# Mutational series of a minibinder against an Acidobacteriota HTH domain protein

The target is a DNA binding HTH domain-containing protein from Acidobacteriota.

Target sequence: MQMRARLEALIDEMLDGQIMLDEALAEFEKLYIQKALSRHKDHLSRTANILGIHRNTLSKRVSTYRKQETPVRPAKRSGRKYLKKD

Starting binder sequence: SLEEEYRILRRFREEMERLLERALRRVERAVREGGSPRETIEFLNELRRESESAIRSYLRRVSNKSTRQQGISAFVELSVIILAFIRLFERMLQ

Backbone model:
């Protein structure tokens, strides 16, 4: 089972990072919900029905994820590589 | 404070980006020069251990649930990529 082994390797990495169970579940839930929303053009009611959760639960999750995407302040460039050796 | 935690998050994301850049450069060199897959795997595992230490330190300094989760997202993105590269080079040993 190639896919099972890939999942287990990721879980091992998360455990080695001392990520708590609820945090690991939250990360998986976020990715799952975001993918489901993308497949259904961000229609909350439709997506909630497909996921088997209440619309209010889905709306609360989406609001949380949007807050997590708070923009990085100003034009500071992180990790920019510039090789100027010609 | 939340402002301080956002500064810590920004630095942590930058560190994850630097680790990714190092992984990509090493993989590219290994492909170009035909270097030892075993040595490339060892280098990638070292990067993995560095990222584990970094996320542990980050999670000790950040208590807000949202900022903790944002750092975890960055760590997971890096981990998926590094593990995929390790698997690629492991197949070359077979």

All structures and outcomes described here are computed predictions, and none has been measured experimentally.

## Round 1: Ser66Pro + Ile72Arg

In the binder's third helix, Ser66 grazes target Gln68, and Ile72 rests against target Ile19 and Glu23. The predicted consequence of Ser66Pro + Ile72Arg for complex formation is a large loss, and the starting design remains the parent sequence. The variant cannot be placed reliably on the target. Proline may distort the helix, and charged arginine may suit target Ile19 poorly, but the two effects are not separated.

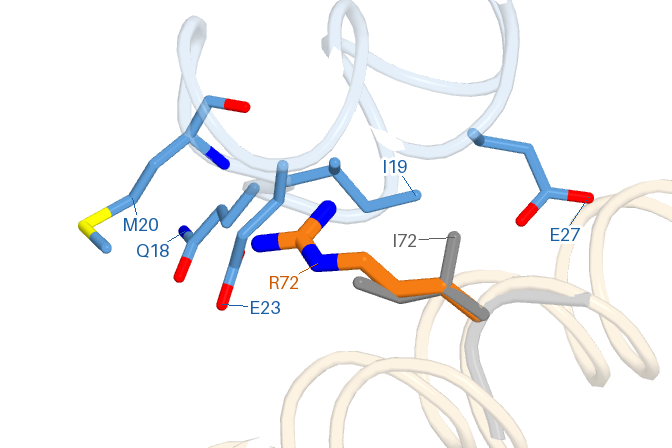
Binder Ile72Arg overlaid on the earlier pose, with the old side chain gray, the new one orange and target Gln18, Ile19, Met20, Glu23 and Glu27 blue. The close-ups each come from a single predicted structure, whose polar contacts are dashed; the text goes by what most predictions agree on, which may be fewer bonds.

## Round 2: Phe85Tyr

Binder Phe85, in helix 3, has no persistent contact with the target. Under Phe85Tyr, the interface is predicted to become stronger, and the mutation is carried forward. Tyrosine adds a hydroxyl to the ring but likewise lacks a steady partner in this pose, so the contacts do not explain the gain.

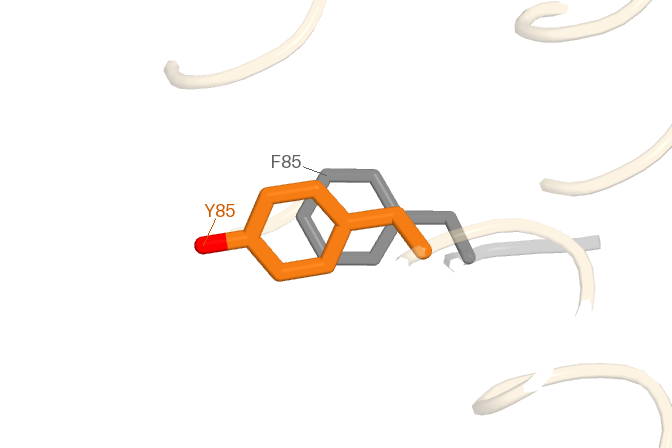
Binder Phe85Tyr, with no target residue near enough to be drawn.

## Round 3: Arg48His + Gln69His

Binder Arg48 (helix 2) forms a salt bridge with target Glu13. Binder Gln69 (helix 3) hydrogen-bonds to the backbone of target Glu23 and touches target Gln68. When Arg48His + Gln69His is introduced into the parent sequence, predicted binding declines sharply, and the pair is dropped. No dependable binding mode emerges. Histidine, shorter and mostly neutral, may fail to replace either polar interaction.

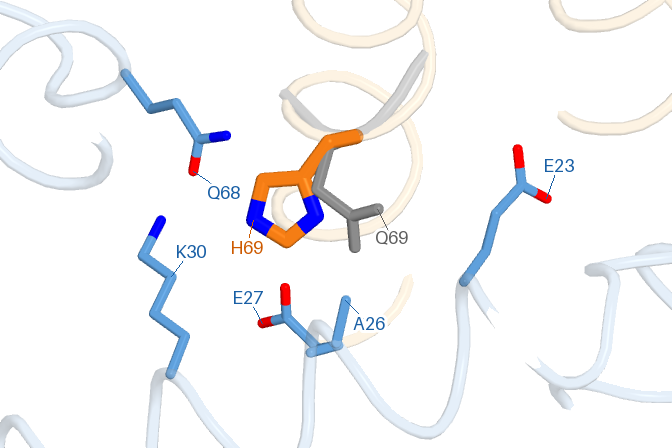
Binder Gln69His overlaid on the earlier pose, with target Glu23, Ala26, Glu27, Lys30 and Gln68.

## Round 4: Arg48Lys + Ser73Arg

Binder Arg48 pairs with target Glu13, while binder Ser73 (helix 3) hydrogen-bonds to target Glu27 and Lys30. With Arg48Lys + Ser73Arg, predicted affinity is greatly diminished, and the parent sequence stands. The bound arrangement is uncertain. Lysine preserves the charge at position 48, so a bulky cation beside target Lys30 is a plausible cause, although neither mutation is tested alone.

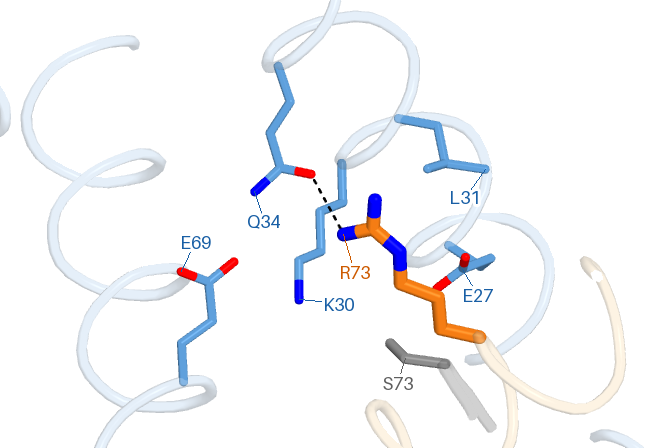
Binder Ser73Arg with target Glu27, Lys30, Leu31, Gln34 and Glu69.

## Round 5: Arg10His + Ser51Val + Arg56Lys

Binder Arg10 (helix 1) lies near the like-charged target Arg73. In binder helix 2, Ser51 brushes target Glu13, and Arg56 hydrogen-bonds to the target's Asp16 backbone while lying against its Gly17 and Gln18. The predicted consequence for complex formation is a loss, and none of the three mutations is kept.

Binder His10 and Val51 make no lasting contacts, and Lys56 keeps the packing without the hydrogen bond. Losing that bond may contribute, though packing around target Glu13 also rearranges.

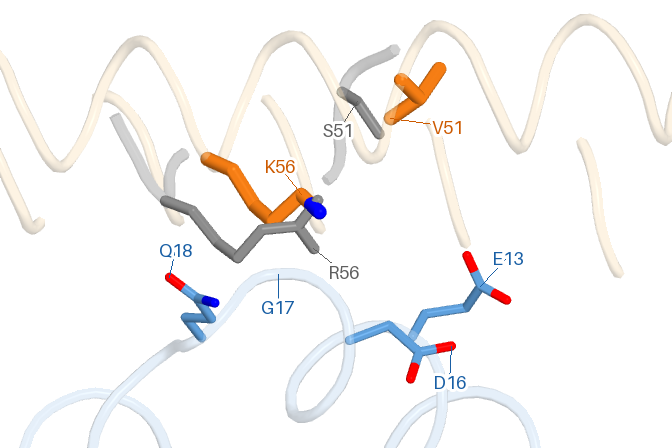
Binder Arg56Lys and Ser51Val with target Glu13, Asp16, Gly17 and Gln18.

## Round 6: Arg48Ser + Arg56Ala + Ser73Lys

Binder Arg48 engages target Glu13, Arg56 covers target Asp16 to Gln18, and Ser73 bonds to target Glu27 and Lys30. Under these three mutations, the modelled interface becomes much weaker, leaving the parent sequence unchanged. No reliable complex is obtained. Shortening both arginines probably removes their polar interactions, and the new lysine may repel target Lys30.

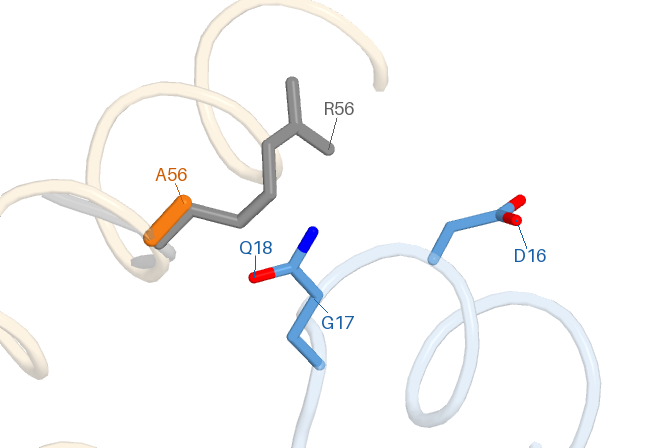
Binder Arg56Ala overlaid on the earlier pose, with target Asp16, Gly17 and Gln18.

## Round 7: Phe75Leu

Binder Phe75, in helix 3, lies against target Glu13 and Ile19. When Phe75Leu is introduced into the parent sequence, predicted binding declines steeply, so phenylalanine stays. The variant has no well-defined position on the target. Since leucine is also hydrophobic, the site probably depends on the size or flat shape of the aromatic ring.

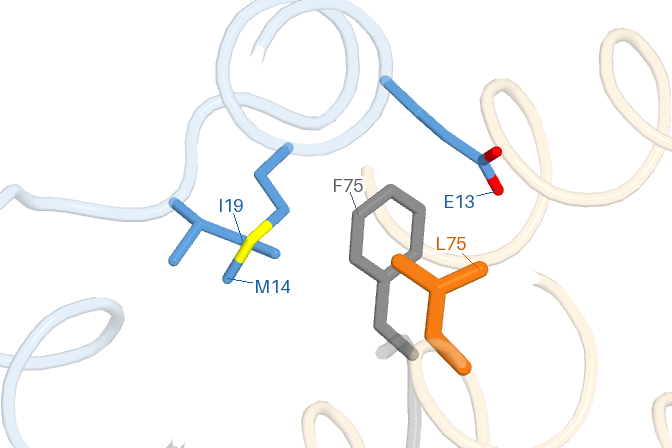
Binder Phe75Leu with target Glu13, Met14 and Ile19.

## Round 8: Leu24Asp + Glu28Asp + Glu52Arg

Binder Leu24 and Glu28 (helix 1) have no stable target partners, whereas Glu52 (helix 2) presses against the similarly acidic target Glu13 and Asp16. With the three mutations, predicted affinity is improved, and this variant becomes the parent sequence.

The pose shifts, and binder Arg52 forms salt bridges with both target acids. Binder Asp24 touches target Arg77 and pairs with target Arg80, while binder Asp28 contacts target Ser78 and hydrogen-bonds to target Tyr82. Binder Val31 and Ile81 also reach target Tyr82 and Arg80, respectively. Both the relief of charge repulsion and the wider interface may contribute.

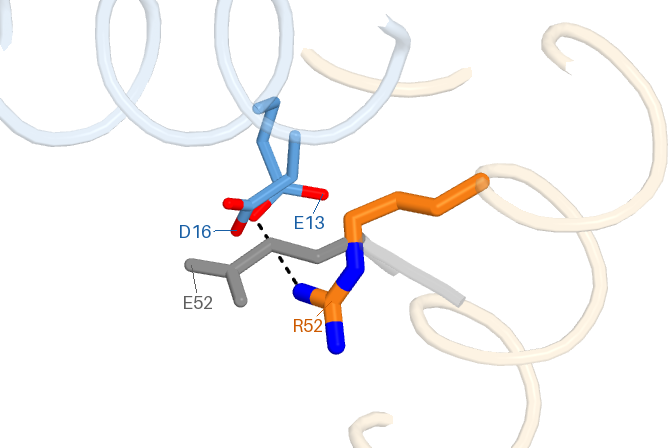
Binder Glu52Arg with target Glu13 and Asp16.

## Round 9: Asp28Glu

Asp28Glu restores the original residue at a binder position that now contacts target Ser78 and Tyr82. Its predicted consequence for complex formation is a loss, and aspartate is retained. Glu28 holds no steady contact, and binder Val31, Ile72 and Ile81 lose their packing against target Tyr82, Glu27 and Arg80, respectively. In this background, the shorter acid appears better placed to hold target Tyr82.

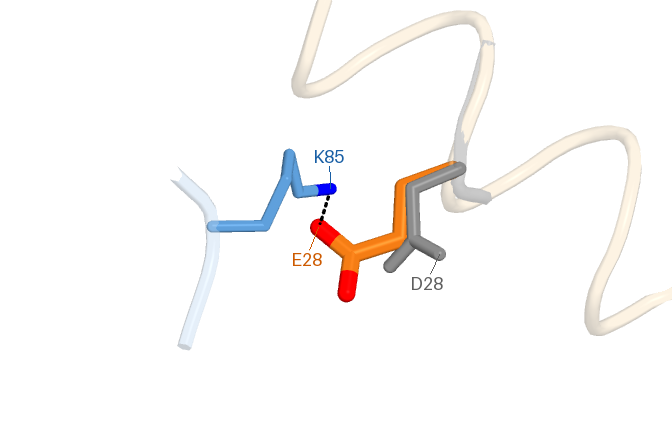
Binder Asp28Glu, with the old binder overlaid on the new pose and target Lys85 drawn.

## Round 10: Ile72Arg + Arg87His

In binder helix 3, Ile72 contacts target Ile19, Glu23 and Glu27, and Arg87 lies against the like-charged target Arg6. Under Ile72Arg + Arg87His, the interface is expected to become far weaker, and both mutations are discarded. The pose is too uncertain to assign contacts. Ile72Arg also accompanies the large loss in round 1, which suggests, without isolating it, a need for a nonpolar side chain there.

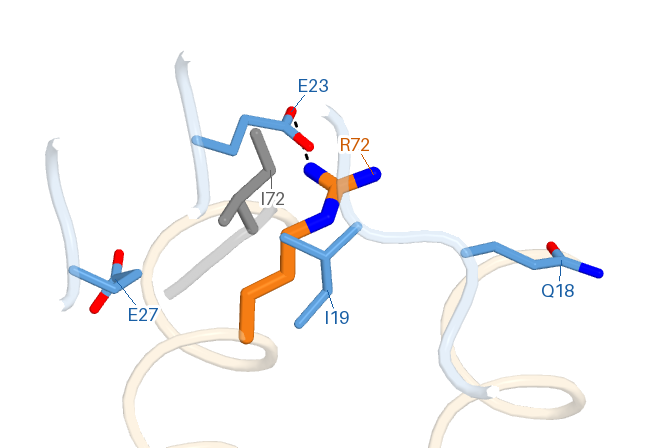
Binder Ile72Arg with target Gln18, Ile19, Glu23 and Glu27.

## Round 11: Val76Leu

Binder Val76, in helix 3, sits against target Leu10, Met14 and Glu27. When Val76Leu is introduced, predicted binding holds about steady, and the parent sequence keeps valine. Leucine touches the same residues, while binder Gln69 trades its hydrogen bond to the target's Glu23 backbone for bonds to the target's Ala26 backbone and Gln68. This largely hydrophobic patch seems to tolerate an extra carbon without benefiting from it.

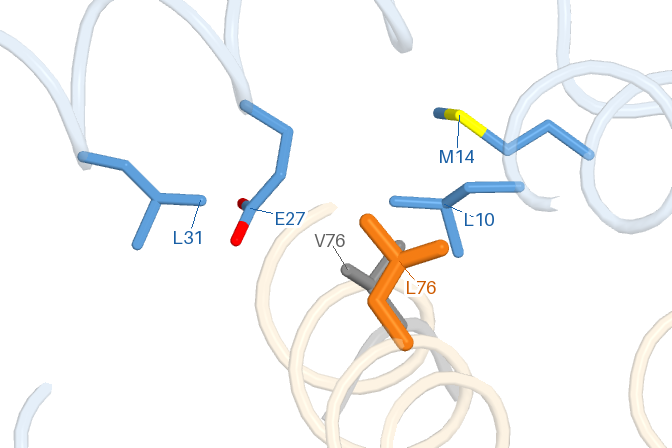
Binder Val76Leu with target Leu10, Met14, Glu27 and Leu31.

## Round 12: Gln70Asp

Binder Gln70, in helix 3, touches target Gln68. With Gln70Asp, predicted affinity is essentially retained, and the mutation is not carried forward. Aspartate keeps the same contact, suggesting that this position does not require glutamine's length or neutrality.

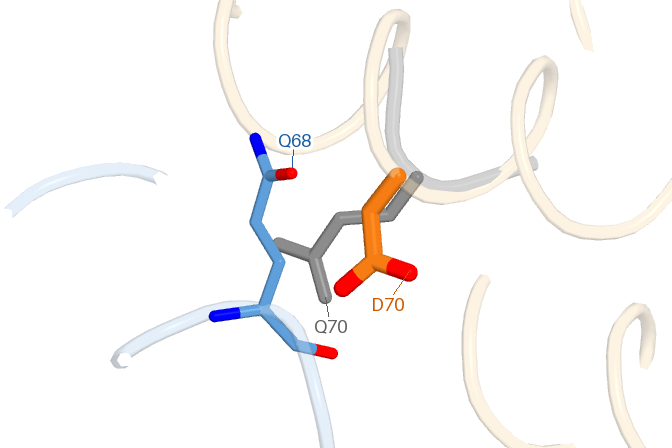
Binder Gln70Asp with target Gln68.

## Round 13: Asp28Leu + Leu59Ser + Ser73Thr

Binder Asp28 contacts target Ser78 and Tyr82, Leu59 (helix 2) covers target Ile19, and Ser73 bonds to target Glu27 and Lys30. The computed consequence for complex formation is a large loss, and the parent sequence stands.

Binder Thr73 preserves both hydrogen bonds, but Leu28 and Ser59 disengage. Binder Val31, Ile81 and Ala84 also lose their packing against target Tyr82, Arg80 and Leu83. This pattern points toward positions 28 and 59, though threonine is not shown to be harmless.

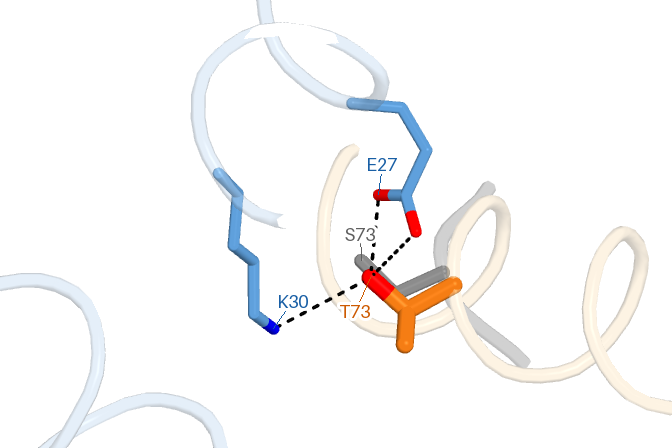
Binder Ser73Thr with target Glu27 and Lys30.

## Round 14: Arg56Asp + Gln70Arg + Val76Met

Binder Arg56 spans target Asp16 to Gln18, Gln70 touches target Gln68, and Val76 meets target Leu10, Met14 and Glu27. Under the combined mutations, the modelled interface becomes weaker, and none is adopted.

Binder Met76 keeps valine's partners, and Arg70 adds a hydrogen bond to the backbone of target Gln68. Binder Asp56 retains only target Gln18. The missing bond to target Asp16, also lost in round 5, and a new negative charge near that acid may explain the decline.

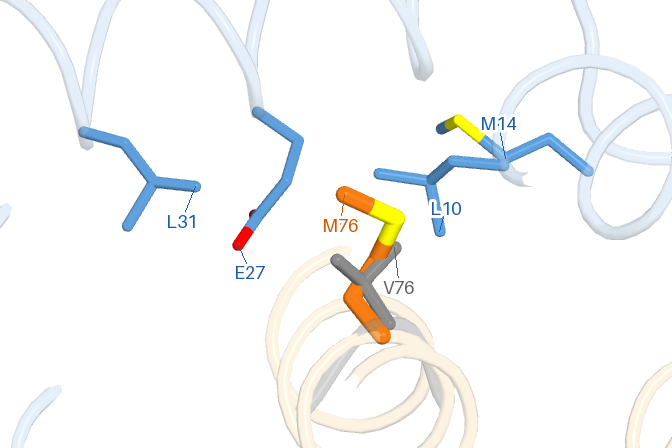
Binder Val76Met with target Leu10, Met14, Glu27 and Leu31.

## Round 15: Arg87Asp + Arg91Glu

Near the end of binder helix 3, Arg87 and Arg91 both place positive charge close to target Arg6. When Arg87Asp + Arg91Glu is introduced into the parent sequence, predicted binding improves, and both mutations are carried forward.

Binder Asp87 forms a salt bridge with target Arg6 and a hydrogen bond to the backbone of target Met1, which binder Glu91 only skims. Elsewhere, binder Arg13 gains contact with target Thr70, and binder Ile72 loses target Glu27. Exchanging repulsion for attraction around target Arg6 is the likely benefit of the pair.

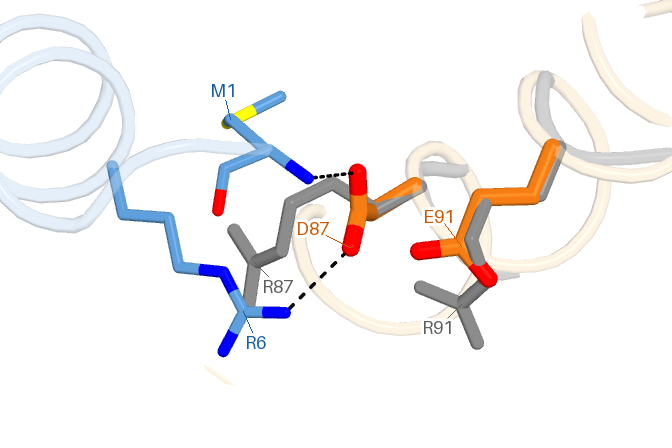
Binder Arg87Asp and Arg91Glu with target Met1 and Arg6.

## Round 16: Arg13Gln + Asp28Glu + Asp87Glu

Binder Arg13 (helix 1) bonds to the backbone of target Gln68 and touches target Thr70. Binder Asp28 contacts target Ser78 and Tyr82, and binder Asp87 engages target Met1 and Arg6. With the three mutations, predicted affinity is roughly retained, and the parent sequence is unchanged.

Binder Gln13 makes only marginal contact with target Thr70 and Val72, but Glu87 keeps the salt bridge to target Arg6. Unlike in round 9, binder Glu28 hydrogen-bonds to target Tyr82, so its effect seems to depend on the surrounding sequence.

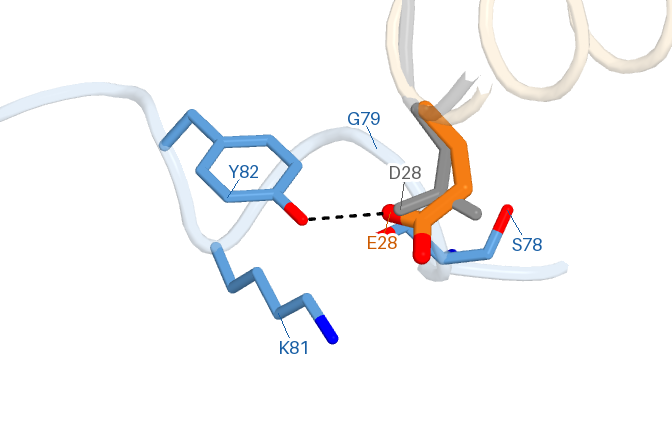
Binder Asp28Glu with target Ser78, Gly79, Lys81 and Tyr82.

## Final design and target preferences

The best design is the round 15 variant, which carries Leu24Asp + Glu28Asp + Glu52Arg + Phe85Tyr + Arg87Asp + Arg91Glu. Its interface is modelled with confidence, and its predicted binding is far better than that of the starting design.

Final binder sequence: SLEEEYRILRRFREEMERLLERADRRVDRAVREGGSPRETIEFLNELRRESRSAIRSYLRRVSNKSTRQQGISAFVELSVIILAYIDLFEEMLQ

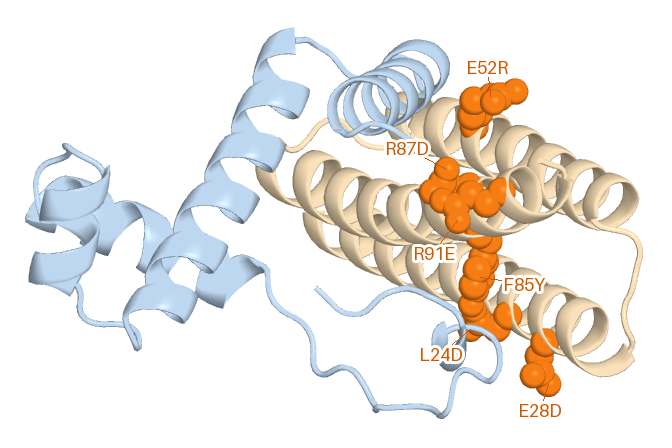
The whole final complex, with the target pale blue, the binder pale orange and side chains that differ from the start as orange spheres.

The predictions favor a hydrophobic center in which binder Leu59, Ile72, Phe75 and Val76 cover target Leu10, Met14 and Ile19. The clearest requirement is phenylalanine over leucine at binder position 75, whereas position 76 accepts valine or leucine.

Around this center they favor complementary charge, although the evidence comes from combined mutations. Binder Arg48 and Arg52 face the target's acidic Glu13 and Asp16 patch, binder Asp24 meets target Arg80, and either acid at binder position 87 meets target Arg6.

The preferred hydrogen-bonding groups on the binder are arginine at 56 for the target's Asp16 backbone, a small hydroxyl at 73 for target Glu27 and Lys30, and an acid at 28, most dependably aspartate, for target Tyr82. Tyrosine is favored at 85, and in the final complex it lies against target Gly79, Arg80 and Leu83 and bonds to the Arg80 backbone.

The predictions argue against like charges facing across the interface. Charge at binder position 72, long cations at 73, a small polar residue at 59 and replacements of Arg48 or Arg56 appear only in combinations predicted to bind more weakly, and are best avoided.